# Side-chain replacements in a minibinder against a bacterial DUF2927 domain-containing protein

The target was a bacterial DUF2927 domain-containing protein.

Target sequence: MRALLWLLLLPLSMASATEHWQQESYLANSFLTVALKREYQPGAMARLTRWEQPVRYFLVNESGDLSLQQEVVRVQLEHLSRITGVPVQPVSARESANLVIVMTRQAEIPRWAQTLMGQGHQVSAALGDGLCLGQFKVGKRGALSRASVLIPTDRARDKGRFLDCVVEEITQVMGLPNDSDQVFPSVFNDHSIDSFLSPLDYLLLRILYAPELKSGMDVKAVQKALPAVLARLRQEGEIDAAPLRVQAGSLKQWAGM

Starting binder sequence: MSEEKKVIYEELKKIFKLIIDIIVDLYFLEFEGGDNGEDGELILIFLKEMLKILKGMLEALIQ

Co-folded model of the target and the binder:
């Protein structure tokens, strides 16, 4: 009786469906698009860029509830630290930070863009219909050296996009700067329903921070390394476990969703 | 997807994301030591059920 019950359970486990984003070819193409988009601005060469040092972050509050913003930003950055292995910590002075996150009013966004990005006169053109800005600067050997995130909390709240801004923009400044309609489901896709990191987003971050890769690699070097990265992630069960692993320490889990 | 379905999809997605923002705000108020009581818990349960329904509707529109 007990042996027959065990035999009946084995066939059911073999019927598991595979999601499209679990395919290694899809993961490779999605990563290349989000991290190294070939349609980048004319004259720019796309190179892999990530943090090669701890993130030291500072939150500027000019609008909205500071205590809420501190907690939401902390949870998001600690979640990214868990996924990538990059240490993150708050600092008490903006000049000590390599990541500055600004929560301000829409009207003040041009001033902050000038201060942190040197682009105050271009902000209205760059924003267009967009709500929030993330930018990073590349330093020695192609590593991320500084990043800034600008969130107009008044406008973002009016549109129900406050969490979208926090999750997407902070994640992009880890080194995934591009949006794509071909990458789904993802915070980098305007057609995705959720505001939170997907299992696909988890895997893109694991790829970006894989030990086989490093800052400064061009597209050809990345393409050459990706098969080994993906084979390792599969062998270690990370691709299959991504739905579970992306939940651990997430804003979604924090909010009981 | 038809143009009418696209408009409905985008409007429902806006509502879905707004509800997420509200859930996070209400949940944070409990962590700050605010006691929302049983009414606050019921509101959170209701909003989370609305998200499930809206997600199902959004998924159906893209089928």
């Amino acid at each position: 009786m007990r042996a027959l019950l065990w035999l009946l359970l084995l066939p059911l486990s073999m019927a598991s469906a595979t999601e499209h984003w679990q395919q290694e070819s899809y993961l490779a193409n999605s990563f290349l698009t989000v991290a190294l988009k070939r349609e980048y601005q004319p004259g720019a060469m796309a190179r892999l860029t990530r943090w090669e040092q701890p993130v030291r972050y500072f939150l500027v509050n000019e609008s909205g509830d500071l205590s809420l913003q501190q907690e939401v930003v902390r949870v998001q950055l600690e979640h990214l630290s868990r996924i990538t292995g990059v240490p993150v910590q708050p600092v008490s002075a903006r000049e000590s930070a390599n990541l500055v996150i600004v929560m301000t009013r829409q009207a003040e966004i041009p001033r902050w863009a000038q201060t942190l990005m040197g682009q105050g006169h271009q902000v209205s053109a760059a924003l267009g219909d967009g709500l929030c800005l993330g930018q990073f600067k590349v330093g020695k050997r192609g590593a991320l050296s500084r990043a800034s995130v600008l969130i107009p909390t008044d406008r973002a709240r009016d549109k129900g996009r406050f969490l979208d801004c926090v999750v997407e923009e902070i994640t992009q400044v880890m080194g995934l700067p591009n949006d794509s309609d071909q990458v789904f489901p993802s915070v980098f896709n305007d057609h995705s329903i959720d505001s939170f990191l997907s299992p696909l987003d988890y895997l893109l971050l694991r790829i970006l921070y894989a030990p086989e890769l490093k800052s400064g690699m061009d597209v050809k070097a990345v393409q050459k390394a990706l098969p080994a990265v993906l084979a390792r992630l599969r062998q270690e069960g990370e691709i299959d476990a991504a739905p579970l692993r992306v939940q651990a320490g997430s804003l979604k889990q924090w909010a009981g969703m | 997807m038809s143009e009418e379905k696209k408009v409905i999809y985008e409007e429902l997605k806006k509502i879905f994301k707004l509800i997420i923002d509200i859930i996070v705000d209400l949940y944070f108020l409990e962590f700050e030591g605010g006691d929302n009581g049983e009414d606050g818990e019921l509101i959170l349960i209701f909003l989370k059920e609305m998200l499930k329904i809206l997600k199902g509707m959004l998924e159906a529109l893209i089928q």

All structures and changes in binding were computed predictions, not measurements.

1. The binder replacements Tyr9Phe, Val24Thr and Phe28Met together were predicted to weaken binding greatly. In the parent, Tyr9 hydrogen-bonded to the backbone of target His191, Val24 rested on target Leu163, and Phe28 lay against target Ser67, Leu68, Glu71 and Trp254. The variant could not be placed reliably, and no single replacement could be blamed.

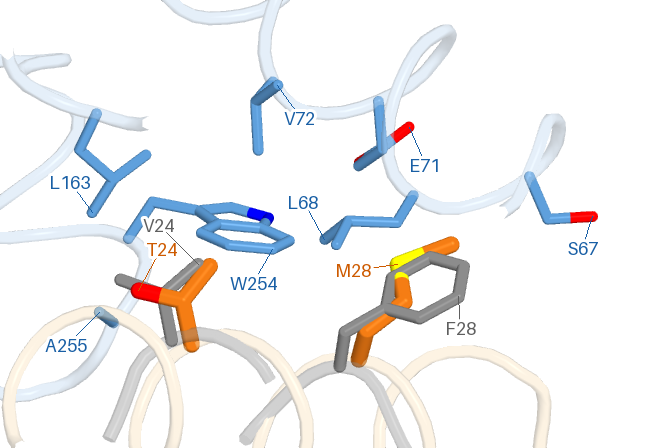
Phe28Met and Val24Thr near target Leu68, Glu71, Leu163 and Trp254, with old side chains gray, new ones orange and target residues blue. Each close-up shows one of several predicted models, with close polar atoms joined by dashes; the text counts only contacts that most of the models share.

2. Asp25Ala, in the binder's first helix, was predicted to be deleterious. Asp25 had formed a salt bridge with target Arg157, whereas alanine only grazed target Leu68. Binder Lys17 also lost its hydrogen bond to the backbone of target Ile193. A methyl group may have been too small for this site.

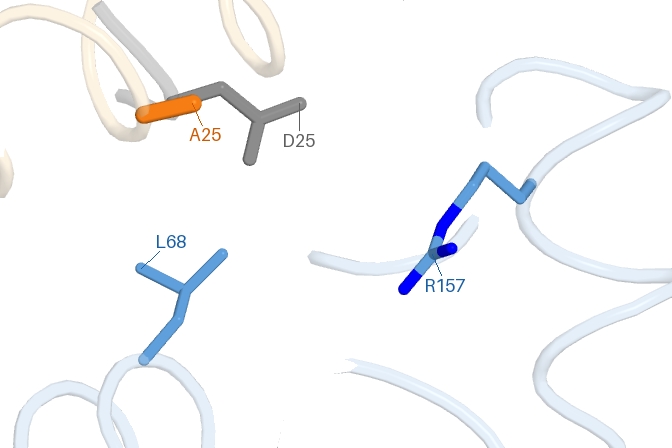
Asp25Ala beside target Leu68 and Arg157.

3. Phe16Tyr with Ile20Gln was predicted to strengthen binding, and this variant became the parent. Tyr16 kept the ring's contact with target Ile193 and added a hydrogen bond to target Asp194. Position 20 exchanged nonpolar contact with target Phe196 for hydrogen bonds to target Asp194 and Ser195, including the serine's backbone. Polar groups plausibly suited this loop, although the two contributions were not separated.

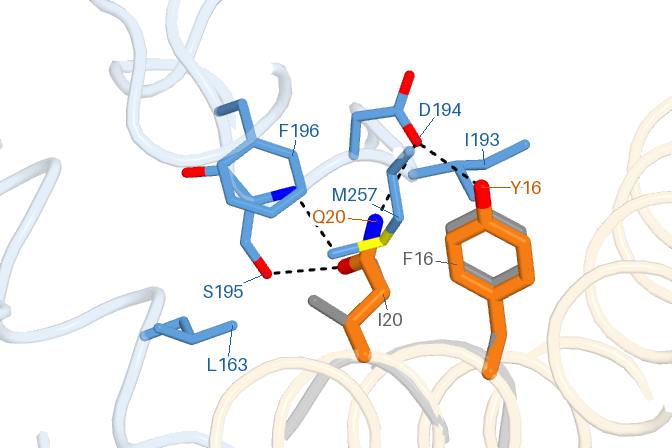
Ile20Gln and Phe16Tyr with target Ile193, Asp194, Ser195 and Phe196.

4. The variant carrying Tyr16Phe and Val24Asn was far less likely to bind, by the model. No dependable bound structure emerged. The reversion removed the hydroxyl that had bonded to target Asp194, while asparagine put an amide where valine had met target Leu163. Burying a polar group against leucine is generally costly and may have compounded the loss.

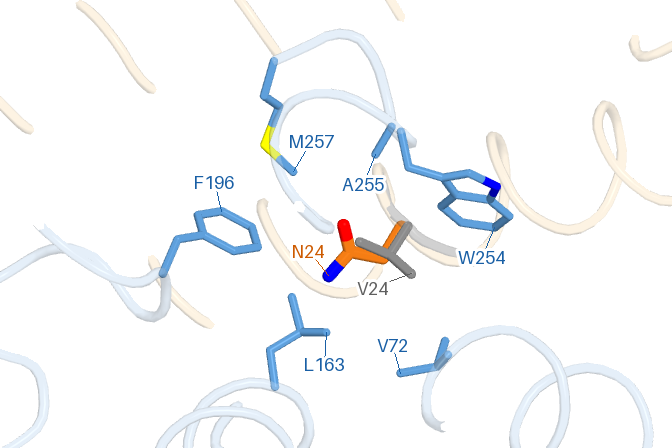
Val24Asn, overlaid on the parent's pose, near target Val72, Leu163 and Phe196.

5. Lys13Arg with Asp25Leu was predicted to be neutral and was not kept. Arg13 retained the hydrogen bond to the backbone of target Asp190, added one to that of Ser192, and lay along target His191 and Ile193. Leu25 gave up the salt bridge to target Arg157 and scarcely reached target Leu68. Either gains offset losses, or leucine was an adequate substitute.

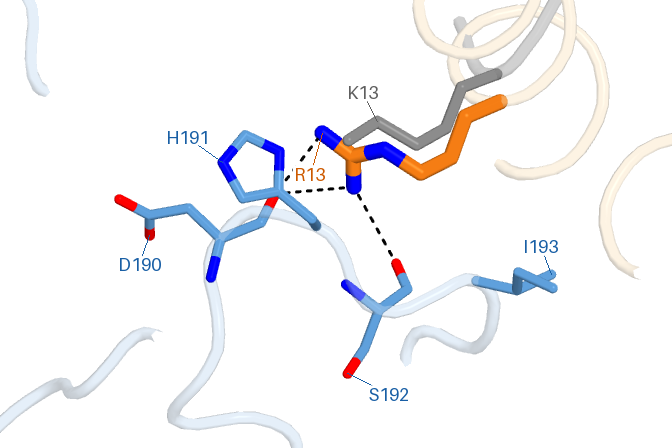
Lys13Arg alongside target Asp190, His191, Ser192 and Ile193.

6. Asp21Trp was predicted to diminish binding sharply. Asp21 had hydrogen-bonded to the backbone of target Phe162 and Leu163. Tryptophan touched both residues and target Leu68 but made neither bond, and binder Asp25 lost its salt bridge to target Arg157. The site appeared to need a hydrogen-bond acceptor, which the bulky indole could not supply.

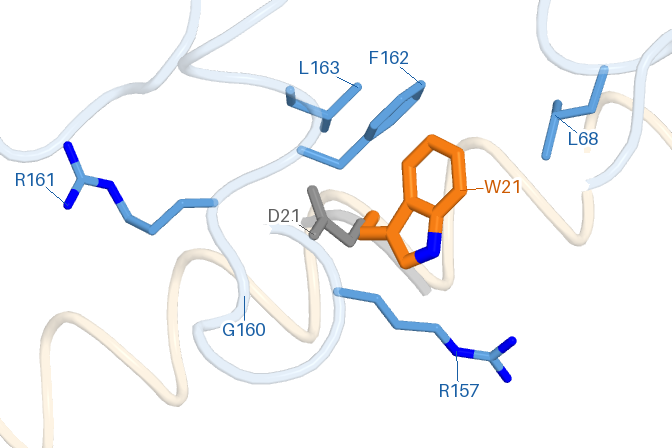
Asp21Trp among target Leu68, Arg157, Phe162 and Leu163.

7. Combining Tyr9Gln, Lys48Leu and Leu58Phe was predicted to be strongly deleterious. In the parent, Tyr9 and the second-helix residue Lys48 bonded to the target backbone at His191 and Gly256, respectively, while Leu58 sat against target Ile193. Leucine could not reproduce the lysine's bond, but the variant's position on the target was uncertain and the cause unresolved.

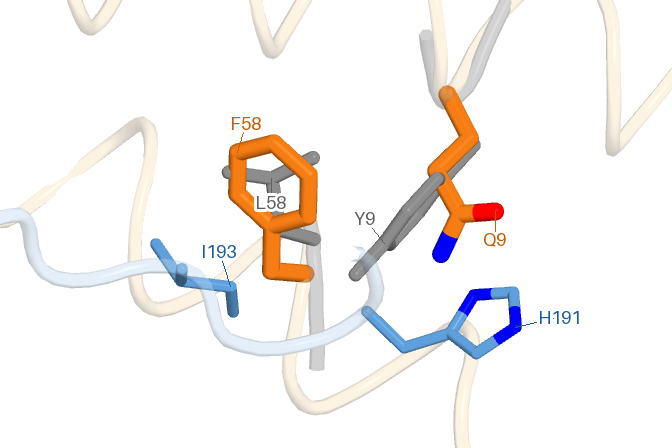
Leu58Phe and Tyr9Gln, overlaid on the parent's pose, near target His191 and Ile193.

8. Asp25Gln with Lys48Met was predicted to weaken binding severely. Gln25 touched target Arg157 without a salt bridge, and Met48 touched target Gly256 and Met257 without the backbone hydrogen bond. Binder Lys17 and Gln20 also lost bonds to the target backbone. Simple contact apparently failed to make up for one or more of these polar interactions.

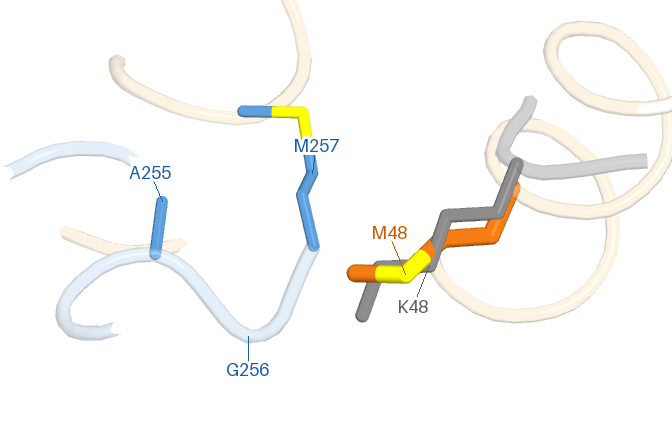
Lys48Met next to target Ala255, Gly256 and Met257.

9. Asp25Ile left predicted binding about unchanged, and the parent was retained. Isoleucine lay against target Arg157, while binder Asp21 took over the salt bridge and lost its bond to the backbone of target Phe162. A charge at position 25 therefore seemed dispensable, perhaps provided the side chain had more bulk than alanine.

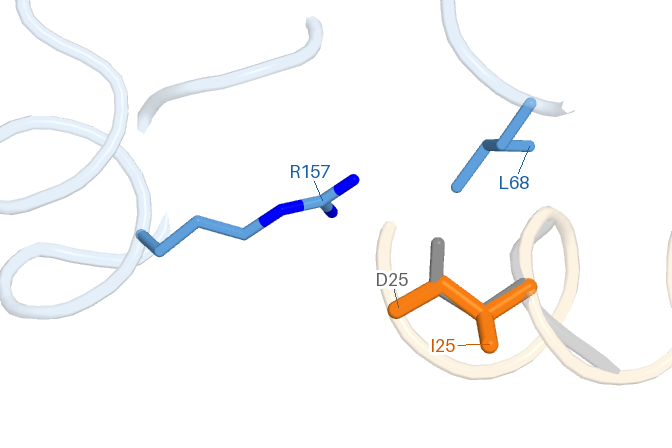
Asp25Ile with target Leu68 and Arg157.

10. Lys14Phe was predicted to boost binding and was carried forward. Lys14 had made no lasting contact with the target, whereas the phenyl ring settled against target Lys159. An aromatic ring can cover the hydrocarbon stretch of a lysine, so the replacement probably extended the interface. Removing a positive charge near that lysine may also have helped.

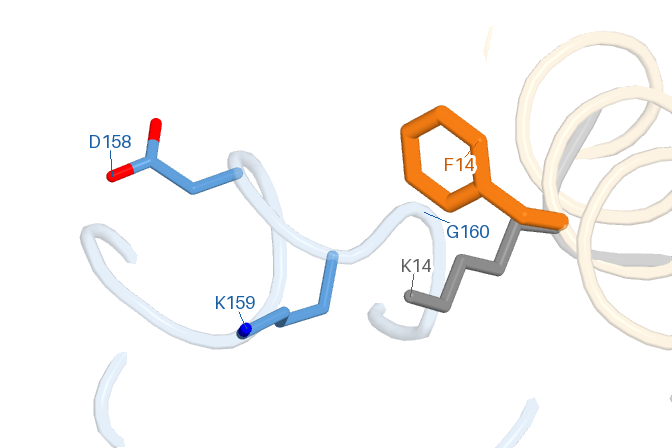
Lys14Phe near target Asp158, Lys159 and Gly160.

11. With Phe14Tyr, the variant was about as likely to bind as the parent, by the model. The ring stayed on target Lys159 and gained a hydrogen bond to the backbone of target Asp158. That bond may have merely replaced one to water, leaving the ring as the useful feature. Phe14 was kept.

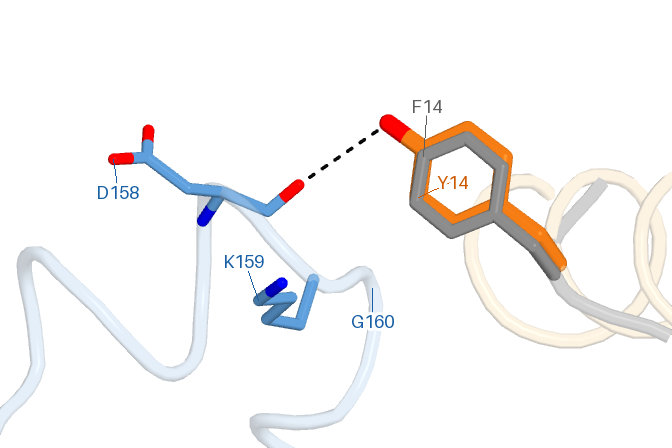
Phe14Tyr near target Asp158, Lys159 and Gly160.

12. Lys48Met alone was predicted to diminish binding greatly. Methionine remained against target Gly256 but lost the hydrogen bond to its backbone. Because the two side chains are similar in size, the result pointed to lysine's charged amino group as the important feature. This replacement could also have accounted for the outcome of variant 8.

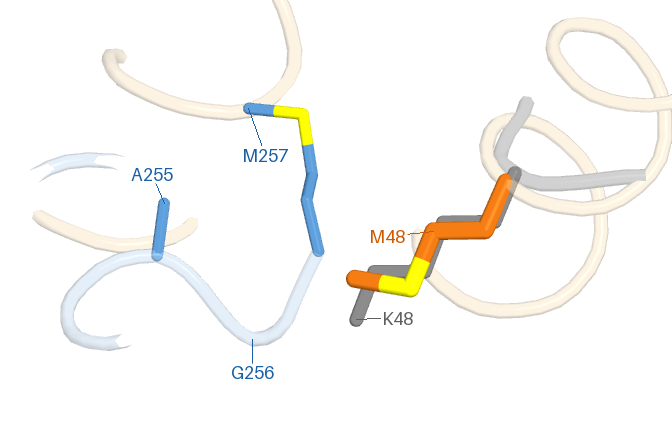
Lys48Met beside target Ala255, Gly256 and Met257.

13. Lys13Leu, Tyr27Lys and Glu32Lys were together predicted to be beneficial, and all three entered the parent. Leu13 stayed against target Ile193 but gave up the bond to the backbone of target Asp190. Lys27 likewise kept contact with target Trp254 and Ala255 while losing a backbone bond to Trp254. Glu32 had sat near the similarly charged target Glu71; Lys32 had no stable partner, and binder Phe31 now touched Glu71. Relief of repulsion was a plausible explanation, as was a better nonpolar match at position 13, but neither was isolated.

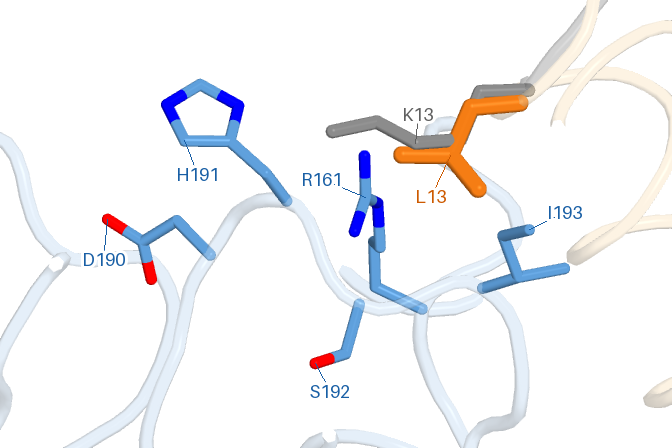
Lys13Leu with target Arg161, Asp190 and Ile193.

14. Tyr9Phe with Lys55Gly was predicted to have little effect on binding and was not adopted. Phe9 lost the bond to the backbone of target His191. Glycine lost the salt bridge to target Asp194 and most contact with target Ile193, but also removed a positive charge near target Lys252. These effects may have cancelled. Meanwhile, binder Gln20 replaced Tyr16 as a hydrogen-bond partner of Asp194.

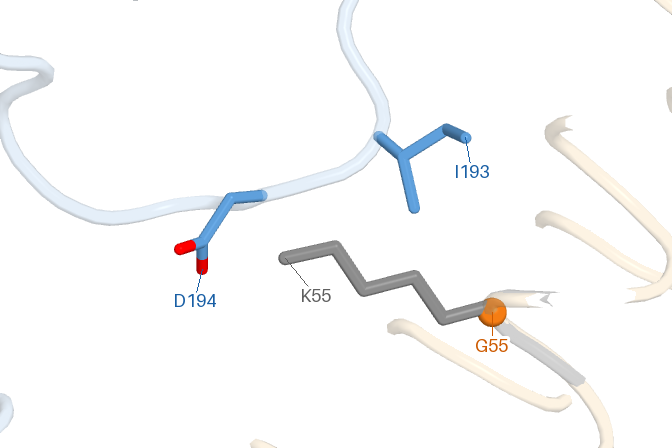
Lys55Gly next to target Ile193 and Asp194.

15. The prediction for Phe31Leu with Asp39Gly was neutral, so the parent stood. Position 31 shifted its contact from target Glu71 to Trp254, which gained binder Val24 as a neighbour and lost binder Phe28. Packing around the tryptophan thus seemed merely redistributed. Position 39 had no persistent target contact in either form.

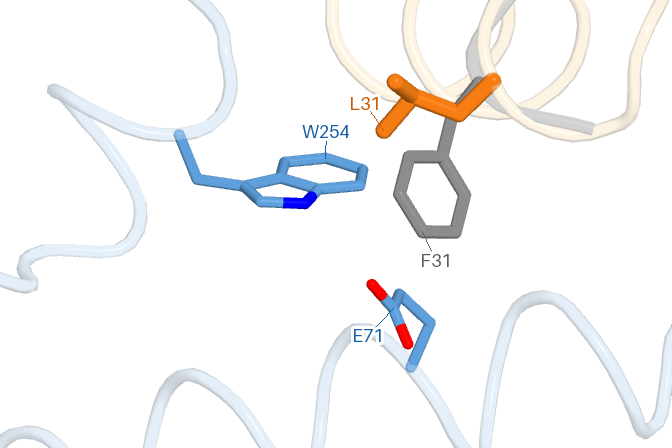
Phe31Leu with target Glu71 and Trp254.

16. Leu13Met with Phe31Tyr was predicted neither to strengthen nor to weaken binding appreciably, and was not retained. Methionine covered target Ile193 as leucine had, and Tyr31 touched target Trp254 as well as Glu71. Both positions appeared to tolerate side chains of similar character.

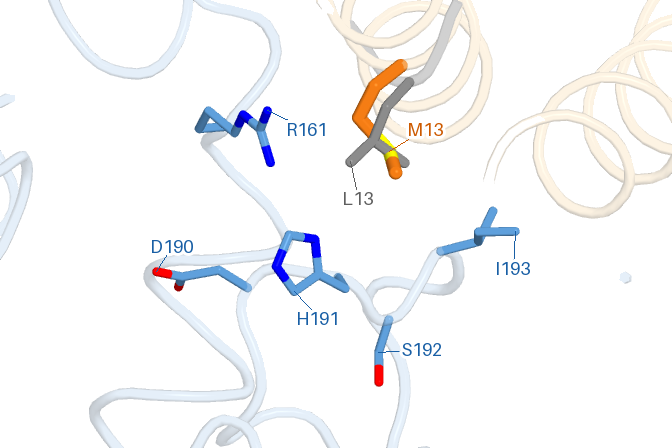
Leu13Met near target Arg161, His191 and Ile193.

17. Tyr9Phe with Asp21Gln was predicted to be neutral, leaving the parent unchanged. Phe9 again lacked the bond to target His191. Gln21 bonded to the target backbone at Arg157, Arg161 and Phe162, where aspartate had used Phe162 and Leu163. Unlike tryptophan, the amide preserved backbone bonding, suggesting that this mattered more than negative charge.

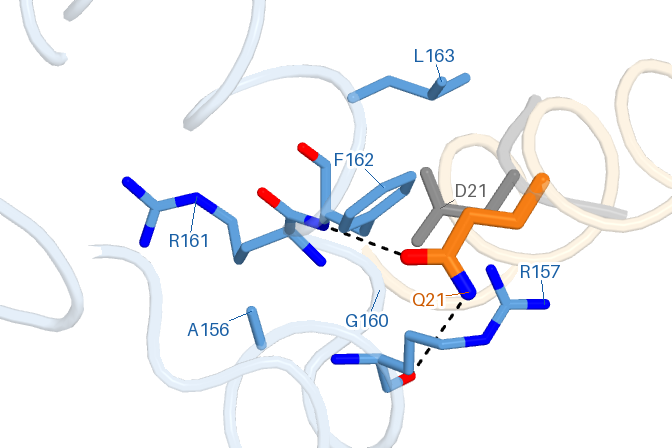
Asp21Gln among target Arg157, Arg161, Phe162 and Leu163.

18. Asp25Ala, applied to the current parent, was predicted to weaken binding. Alanine made no consistent target contact. Binder Asp21 picked up the salt bridge to target Arg157, while bonds to the backbone of target Phe162 and Ser195 were lost. The same shifts had accompanied the neutral Asp25Ile, so the difference probably lay in alanine's lack of bulk.

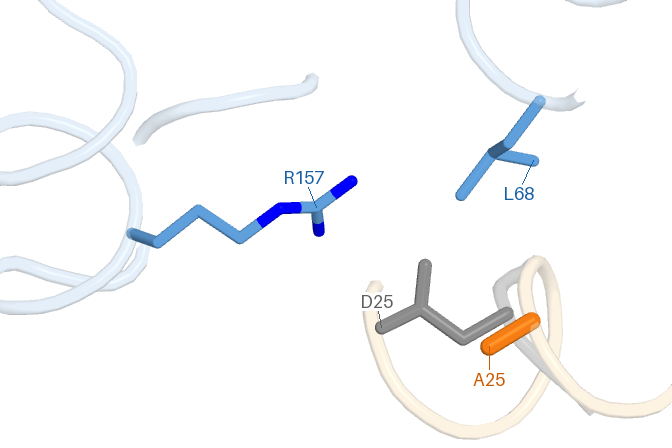
Asp25Ala with target Leu68 and Arg157.

Variant 13 was the best design overall, carrying Lys13Leu, Lys14Phe, Phe16Tyr, Ile20Gln, Tyr27Lys and Glu32Lys. By the model, it was far more likely to bind than the starting design, and its interface was predicted with confidence.

Final binder sequence: MSEEKKVIYEELLFIYKLIQDIIVDLKFLEFKGGDNGEDGELILIFLKEMLKILKGMLEALIQ

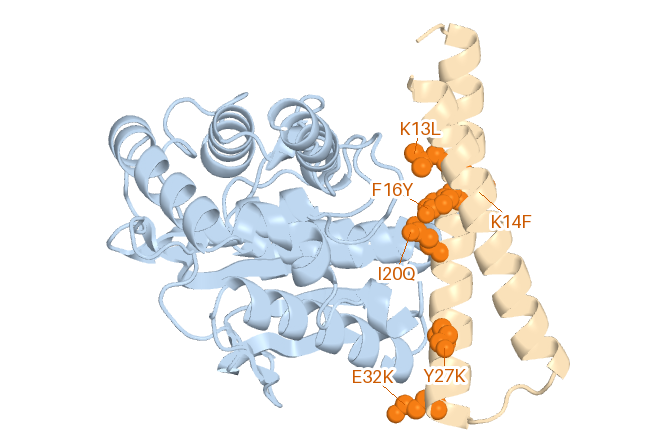
The final complex, with the target pale blue, the binder pale orange and side chains that differ from the start shown as orange spheres.

The predictions favored a binder whose first helix made most of the contacts and whose polar side chains reached the target backbone. The clearest cases were Lys48 on the second helix, bonding to target Gly256, and aspartate or glutamine at position 21, bonding around target Phe162. They also favored an aromatic ring at position 14 against target Lys159, and the pair Tyr16 and Gln20 along the target loop from Ile193 to Ser195. Position 25, beside target Arg157, accepted aspartate or a sizeable aliphatic residue.

Leu13, Lys27 and Lys32 were favored as a group, which preserved packing on target Ile193 and Trp254 and removed an acid near target Glu71. Binder Val24 on target Leu163 and binder Phe28 against target Leu68 and Trp254 seemed worth keeping, although both were changed only in combinations. Binder positions 31, 39 and 55 appeared tolerant, and the Tyr9 hydroxyl dispensable. The predictions argued against tryptophan at position 21, alanine at 25, loss of the amino group at 48 and, less certainly, polar residues at 24.